The target was a thioredoxin from Pseudonocardiaceae, a member of a family of small proteins that reduce disulfide bonds. Its binding site comprised the stretch from T46 to P50, the nearby D79, and two loop segments, Q91 to P94 and I111 to D114. The binder was a nanobody. All structures and outcomes here were computed predictions, and none was measured in an experiment.

Target sequence: MLATLAPAGAAPATGEENIVEVTADNYDSVINSSADKLVIFDFNATWCGPCQQMKPVIEKLAKEGADAGKWTLASVDVDKNGPIADKYGIQYIPTLIPVRNKAELADSRQIGFDTDGGEATLTKYIEDQLAKG

Starting nanobody: QVQLQESGGGLVQAGDSLRLSCTTSGSTFSENTSGWFRQAPGEEREFGASIDSGGSTKYADSVKGRFTISRDNAKNTVYLQMNSLKAEDTAVYYCAALVLIPGSSNSYRTYWGQGTQVTVSS

This is the structural model for those sequences.
Amino acid sequence: MLATLAPAGAAPATGEENIVEVTADNYDSVINSSADKLVIFDFNATWCGPCQQMKPVIEKLAKEGADAGKWTLASVDVDKNGPIADKYGIQYIPTLIPVRNKAELADSRQIGFDTDGGEATLTKYIEDQLAKG
Amino acid sequence: QVQLQESGGGLVQAGDSLRLSCTTSGSTFSENTSGWFRQAPGEEREFGASIDSGGSTKYADSVKGRFTISRDNAKNTVYLQMNSLKAEDTAVYYCAALVLIPGSSNSYRTYWGQGTQVTVSS
């Protein structure tokens, strides 16, 4: 008997599962997930103007961009996650760091936010990191 | 080399006011964003207030209406005026700066002061 025509698990994806706020408690899980798909860490702070300008743009790309679902945005607040920021040697914010197979991709950090190029610059950056794998 | 020096901390009674100062050296500084953070024993460092190069301010909800951040570019100094102090404001207060990296695409390096103790007795 078919009790319903609506599929039980067919709700449209919101893309929010593509974004994670990193903490000390979940860091190992996030880094381990890089074995399955690209993880891009976003090192940021709430009082950093360019960080907050970049945030809605890169979140939009993770949720609904052309490559949504192919990578994870892993947000790291450096003021709350000193040890994680130290592990990556973060000296500048915002900084994007792509990770695959638990390892940072060589020479692939994006430092700063190009407000003039904005979404286009970040889209190109994400596609470049996806192409490396 | 950028250095931040806080002053003005101390022991006060609940309801008192206190003004913290932070002088910055080693940067060309009207371009910085400045902030004050605080950390009580056993707690995470907490954002308090910030002021950007254009004078725009942000405040944590816990201090909004009681604390005022301001800057004096001629003296390379940022201030935190703390009014109506409460026992829960007891903490080490850290001055912080986001210093724009010349020629970069809006990237900042973070610098911190050593901290100044504020103790509010009831």

Residues are numbered sequentially along each chain, without an antibody numbering scheme. In the starting model, binder residues T33, F37, F47, S50, A96 and L98 surrounded target W47, while the rest of the binder's CDR3 loop reached toward target P50, Y92, I93 and F113. Every substitution below was in CDR3.

## Mutant 1: N106P

Binder N106 lay against target P50 and hydrogen-bonded to T115 and the backbone of F113. Replacing it with proline gave a predicted gain, and the mutant became the best design so far.

P106 gave up the P50 and T115 contacts but rested on D114 and formed a backbone-to-backbone hydrogen bond with F113. Binder S105 lost its own such bond and instead packed against target G112 and F113. Proline restricts backbone rotation, so it may have favored a loop shape suited to this segment.

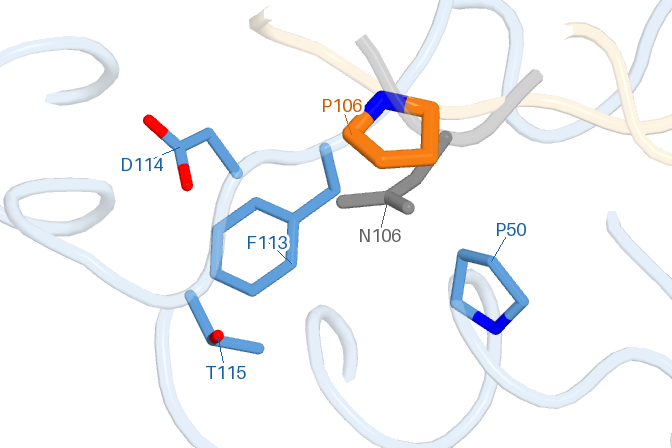
N106P is shown with the old side chain in gray, the new one in orange, and target P50, F113, D114 and T115 in blue. The close-ups each come from a single predicted structure, whose polar contacts are dashed; the discussion ignores those that don't recur across predictions.

## Mutant 2: A96M

The methyl group of binder A96 touched target W47. Methionine in its place brought a large predicted loss. No reliable binding pose emerged, so new contacts could not be assigned. The longer side chain probably crowded the space occupied by the tryptophan.

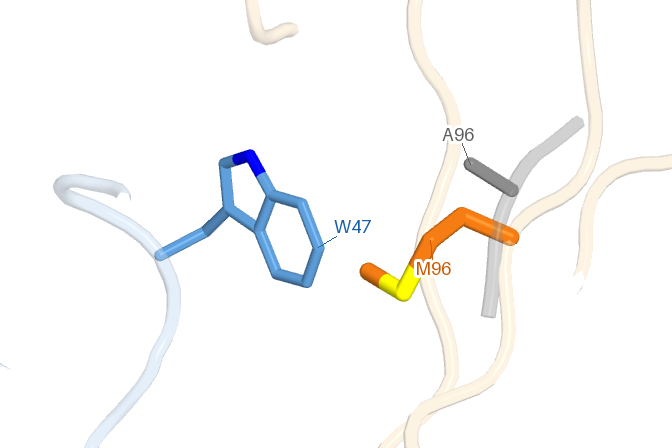
A96M is shown beside target W47.

## Mutant 3: Y108R/R109P

Binder Y108 packed against target P50 and shared a backbone hydrogen bond with I93, while binder R109 leaned on Y92. The double mutant was far inferior by the score and could not be placed on the target with confidence. Proline might have distorted the backbone next to the I93 bond, but this pair alone could not show which substitution was responsible.

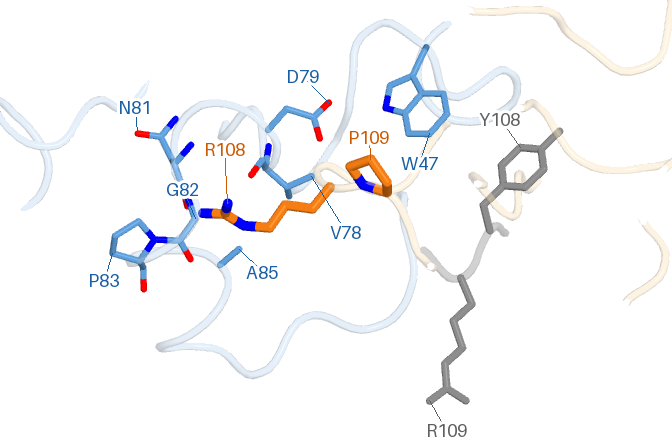
Y108R/R109P is laid onto the earlier design's pose, with target W47, D79 and residues around V78 to A85 drawn.

## Mutant 4: S107A/Y108E

Binder S107 only grazed target Y92, I93, I111 and G112, and Y108 still held its P50 contact and I93 backbone bond. Together, the substitutions produced a predicted gain and were carried forward.

E108 preserved both interactions and added a hydrogen bond to the backbone of target G49. A107 made only faint contacts, now including P50. G49 lies at the start of a helix, where exposed backbone NH groups often welcome a carboxylate. That offered a plausible explanation, although the contributions of the two substitutions were not separated.

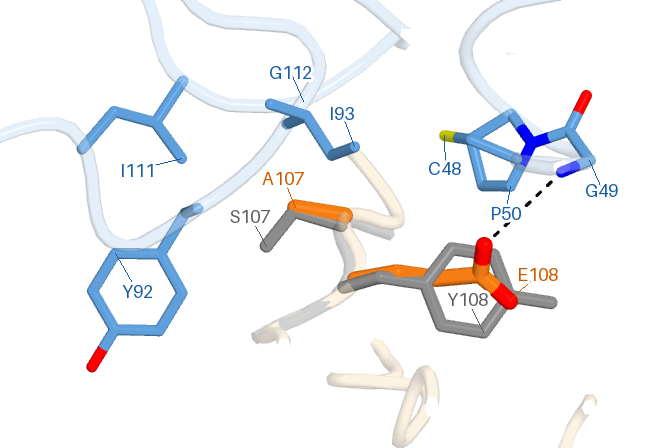
S107A/Y108E is shown with target G49, P50, Y92, I93 and their neighbors.

## Mutant 5: L98V/E108F

Binder L98 contacted target W47 and C48, while E108 engaged G49, P50 and I93. A large predicted loss followed, with no trustworthy pose. Valine has a shorter reach than leucine, and a phenylalanine side chain cannot accept the G49 hydrogen bond. Either change, or both, could have weakened the interface.

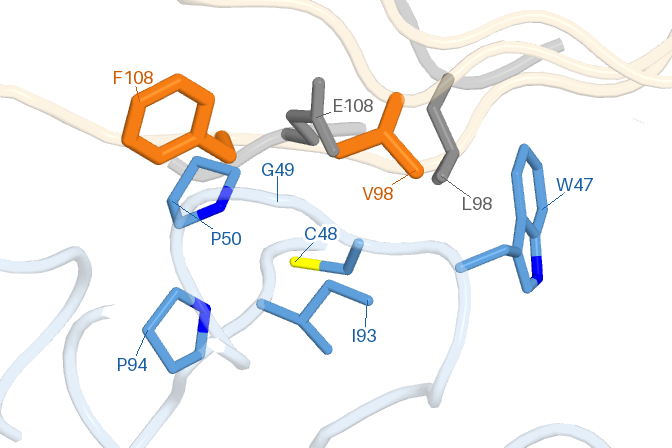
L98V/E108F is shown with target W47, C48, G49, P50, I93 and P94.

## Mutant 6: L100I/S105N

Binder L100 brushed target P50, and S105 sat against G112 and F113. The score was essentially unchanged, and the mutant was not kept. I100 found no stable partner, while N105 made the same contacts as serine. Both positions seemed to tolerate modest changes.

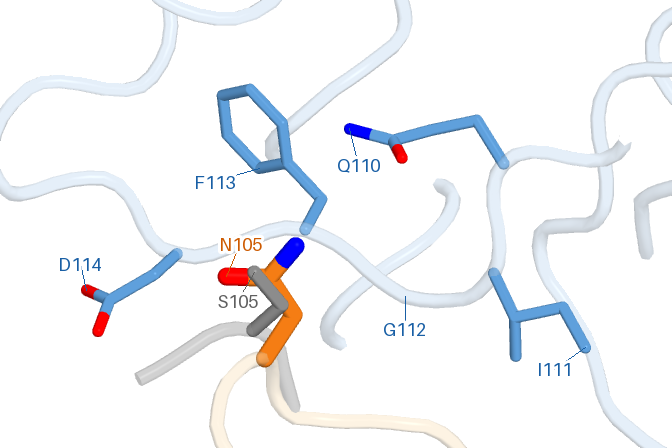
S105N is shown beside target Q110 through D114.

## Mutant 7: R109H

Binder R109 packed against target Y92. With histidine there, the design was far inferior by the score.

H109 still touched Y92, and it added both packing against Q91 and a hydrogen bond to that residue's backbone. These contacts did not explain the loss. Arginine's length or positive charge may have mattered, and the extra contacts were evidently no guarantee of improvement.

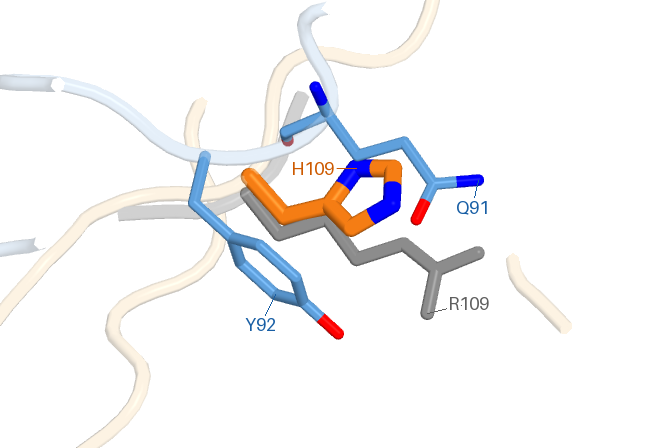
R109H is shown with target Q91 and Y92.

## Mutant 8: L98W/A107H

Binder L98 rested on target W47 and C48, and A107 lay lightly among P50, Y92, I93, I111 and G112. The result was a large predicted loss, and the complex had no dependable pose. Both substitutions put rings into closely surrounded positions, which suggested crowding at one or both.

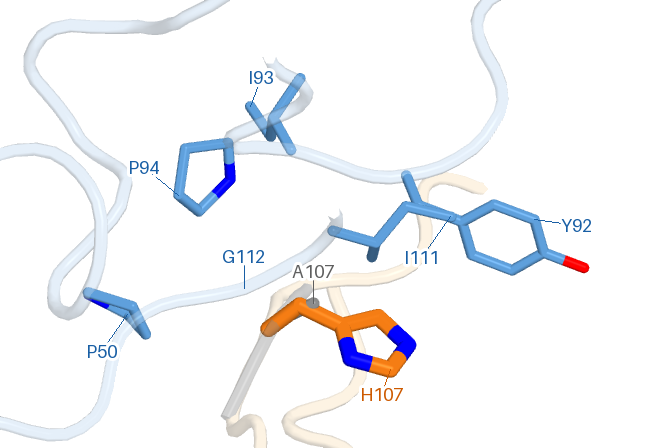
A107H is shown among target P50, Y92, I93, P94, I111 and G112.

## Mutant 9: R109P

This time proline alone replaced binder R109, the residue lying on target Y92. The predicted loss was large. The nanobody adopted a different pose, in which P109 had no lasting target contact.

R109P was therefore damaging by itself and could have accounted for the result of mutant 3. Since histidine also fared badly, losing arginine was the likeliest common cause, with proline's rigidity a possible further cost.

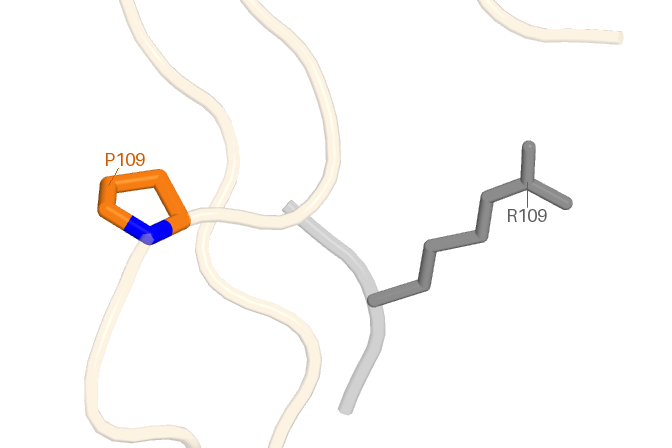
R109P is shown with the old binder laid onto the new pose, where no target residue is close enough to be drawn.

## Mutant 10: A107G/E108Y

Binder A107 made light contacts around target Y92 and I93, and E108 bonded to the backbones of G49 and I93 while touching P50. By the score, this pair was far inferior to the best design so far.

Y108 retained the P50 and I93 interactions but lost the G49 bond. G107 only skimmed I93, P94 and G112, and binder R109 gained contact with Q91. The missing hydrogen bond, glycine's extra flexibility, or both may have been to blame.

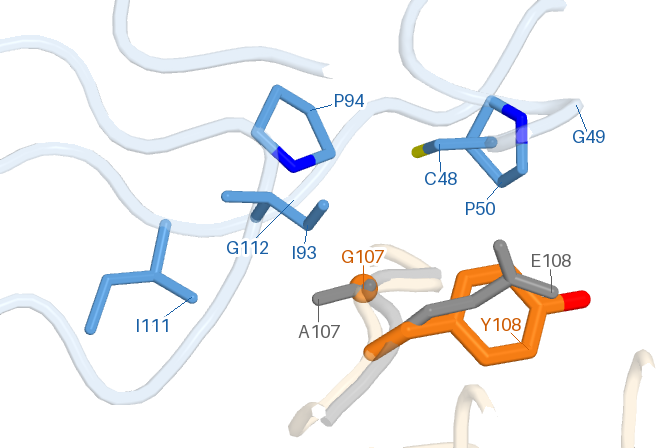
A107G/E108Y is shown with target G49, P50, I93, P94, G112 and their neighbors.

## Mutant 11: I101R

Binder I101 packed against target Y92. The arginine mutant was superior by the score and became the best design so far.

R101 kept the Y92 contact and reached I111, both packing against it and hydrogen-bonding to its backbone. Arginine probably suited this spot because its long aliphatic stem can lie along a ring while its tip donates a hydrogen bond farther away.

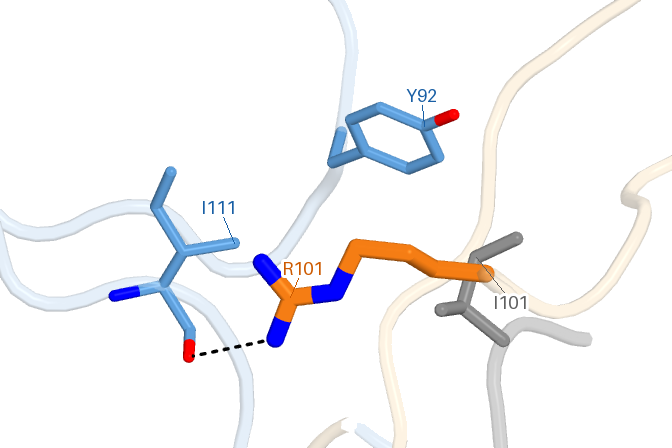
I101R is shown with target Y92 and I111.

## Mutant 12: A97K/A107L

Binder A97 had only marginal contact with target W47, while A107 by now packed against Y92. Changing both caused a large predicted loss and left the pose unresolved. Leucine may have overfilled position 107, as histidine may have done earlier, but lysine could also have disturbed the base of CDR3.

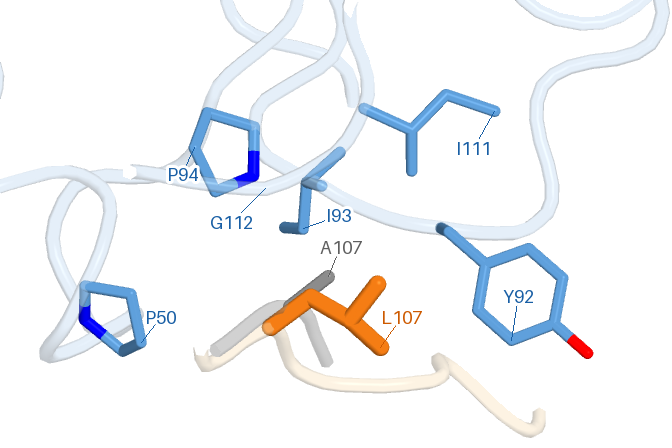
A107L is shown among target P50, Y92, I93, P94, I111 and G112.

## Mutant 13: L100P/S105P

Binder L100 had no persistent target contact, and S105 touched G112. The two prolines yielded a predicted gain and were retained.

P105 spread across target G112, F113 and D114, whereas P100 still had no steady partner. Broader packing at position 105 may have helped, as may a stiffer loop, but neither proline was tested alone.

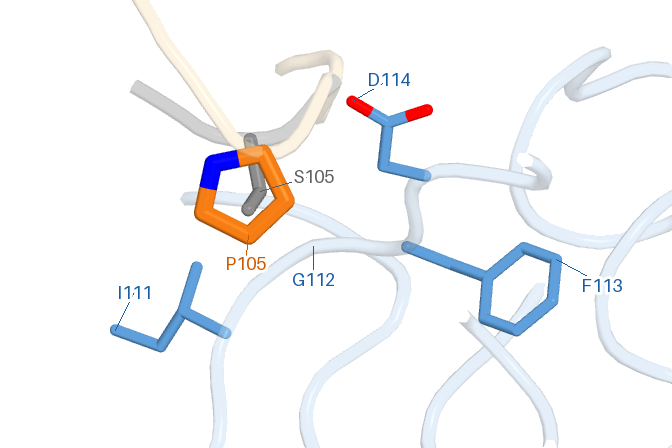
S105P is shown beside target I111, G112, F113 and D114.

## Mutant 14: P106R

Binder P106 contacted target P50 and D114 and shared a backbone hydrogen bond with F113. Arginine left the score about level, so proline stayed.

R106 kept the P50 contact and F113 bond, lost the D114 packing and added a hydrogen bond to Q53. Binder F47 also regained contact with target W47. These exchanges may have balanced out. Proline was thus not essential at this stage, and the backbone-to-backbone bond common to both residues may have mattered more.

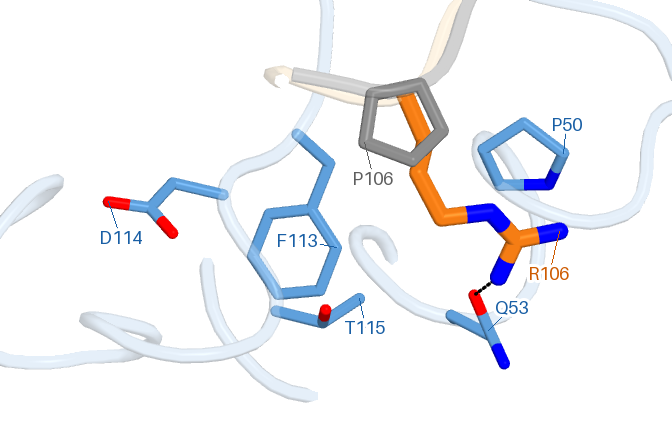
P106R is shown with target P50, Q53, F113, D114 and T115.

## Mutant 15: A107Y/E108I

Binder A107 touched target Y92, and E108 maintained its interactions with G49, P50 and I93. This combination came out far inferior by the score.

Y107 packed against Y92 and I111. I108 packed against C48, P50 and I93 and kept the I93 backbone bond, but lost the bond to G49. Binder T110 gained contacts with target Q91 and I93, while R101 lost its Y92 contact and I111 bond, and P106 left P50. Tyrosine may have displaced R101, and the new packing apparently could not make up for the lost interactions.

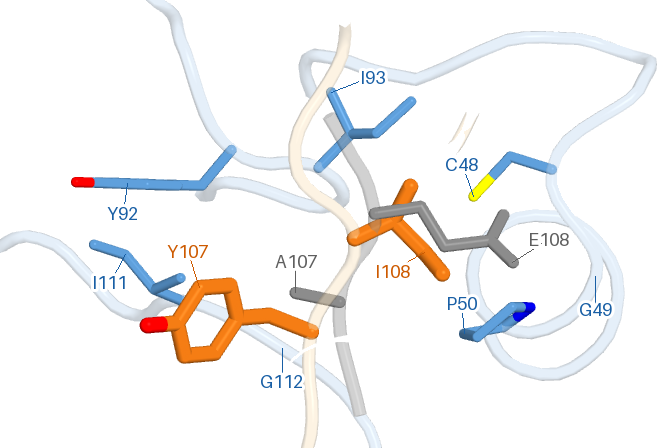
A107Y/E108I is shown with target G49, P50, Y92, I93, I111 and their neighbors.

## The resulting design

The best design overall was mutant 13, which carried L100P/I101R/S105P/N106P/S107A/Y108E. It was far superior to the starting nanobody by the score, and its interface was predicted with confidence.

Final nanobody: QVQLQESGGGLVQAGDSLRLSCTTSGSTFSENTSGWFRQAPGEEREFGASIDSGGSTKYADSVKGRFTISRDNAKNTVYLQMNSLKAEDTAVYYCAALVPRPGSPPAERTYWGQGTQVTVSS

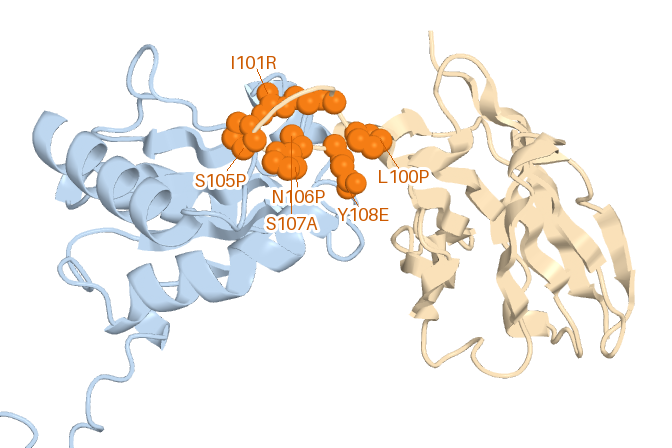
The final complex is shown with the target in pale blue, the binder in pale orange, and the side chains that differ from the start as orange spheres.

## What the predictions favored

The predictions favored a close fit around target W47, supplied by binder T33, F37, S50, A96 and L98, with binder F37 and W112 resting on target D79. Position 96 did better small, and neither mutant that replaced L98 improved the design.

Along CDR3, the favored side chains often paired packing with hydrogen bonds to the target's backbone. Glutamate at 108 lay on target P50 and bonded to G49, while its main chain bonded to I93. Arginines at 101 and 109 both contacted target Y92, with R101 also bonding to I111. Prolines at 105 and 106 covered target G112 to D114, although arginine served about as well at 106. Position 107 was best left as alanine, and position 100 tolerated several residues.

The changes to avoid were methionine at 96 and histidine or proline at 109. Bulky residues or glycine at 107, and hydrophobic replacements for E108, also accompanied large predicted losses, though always alongside a second substitution.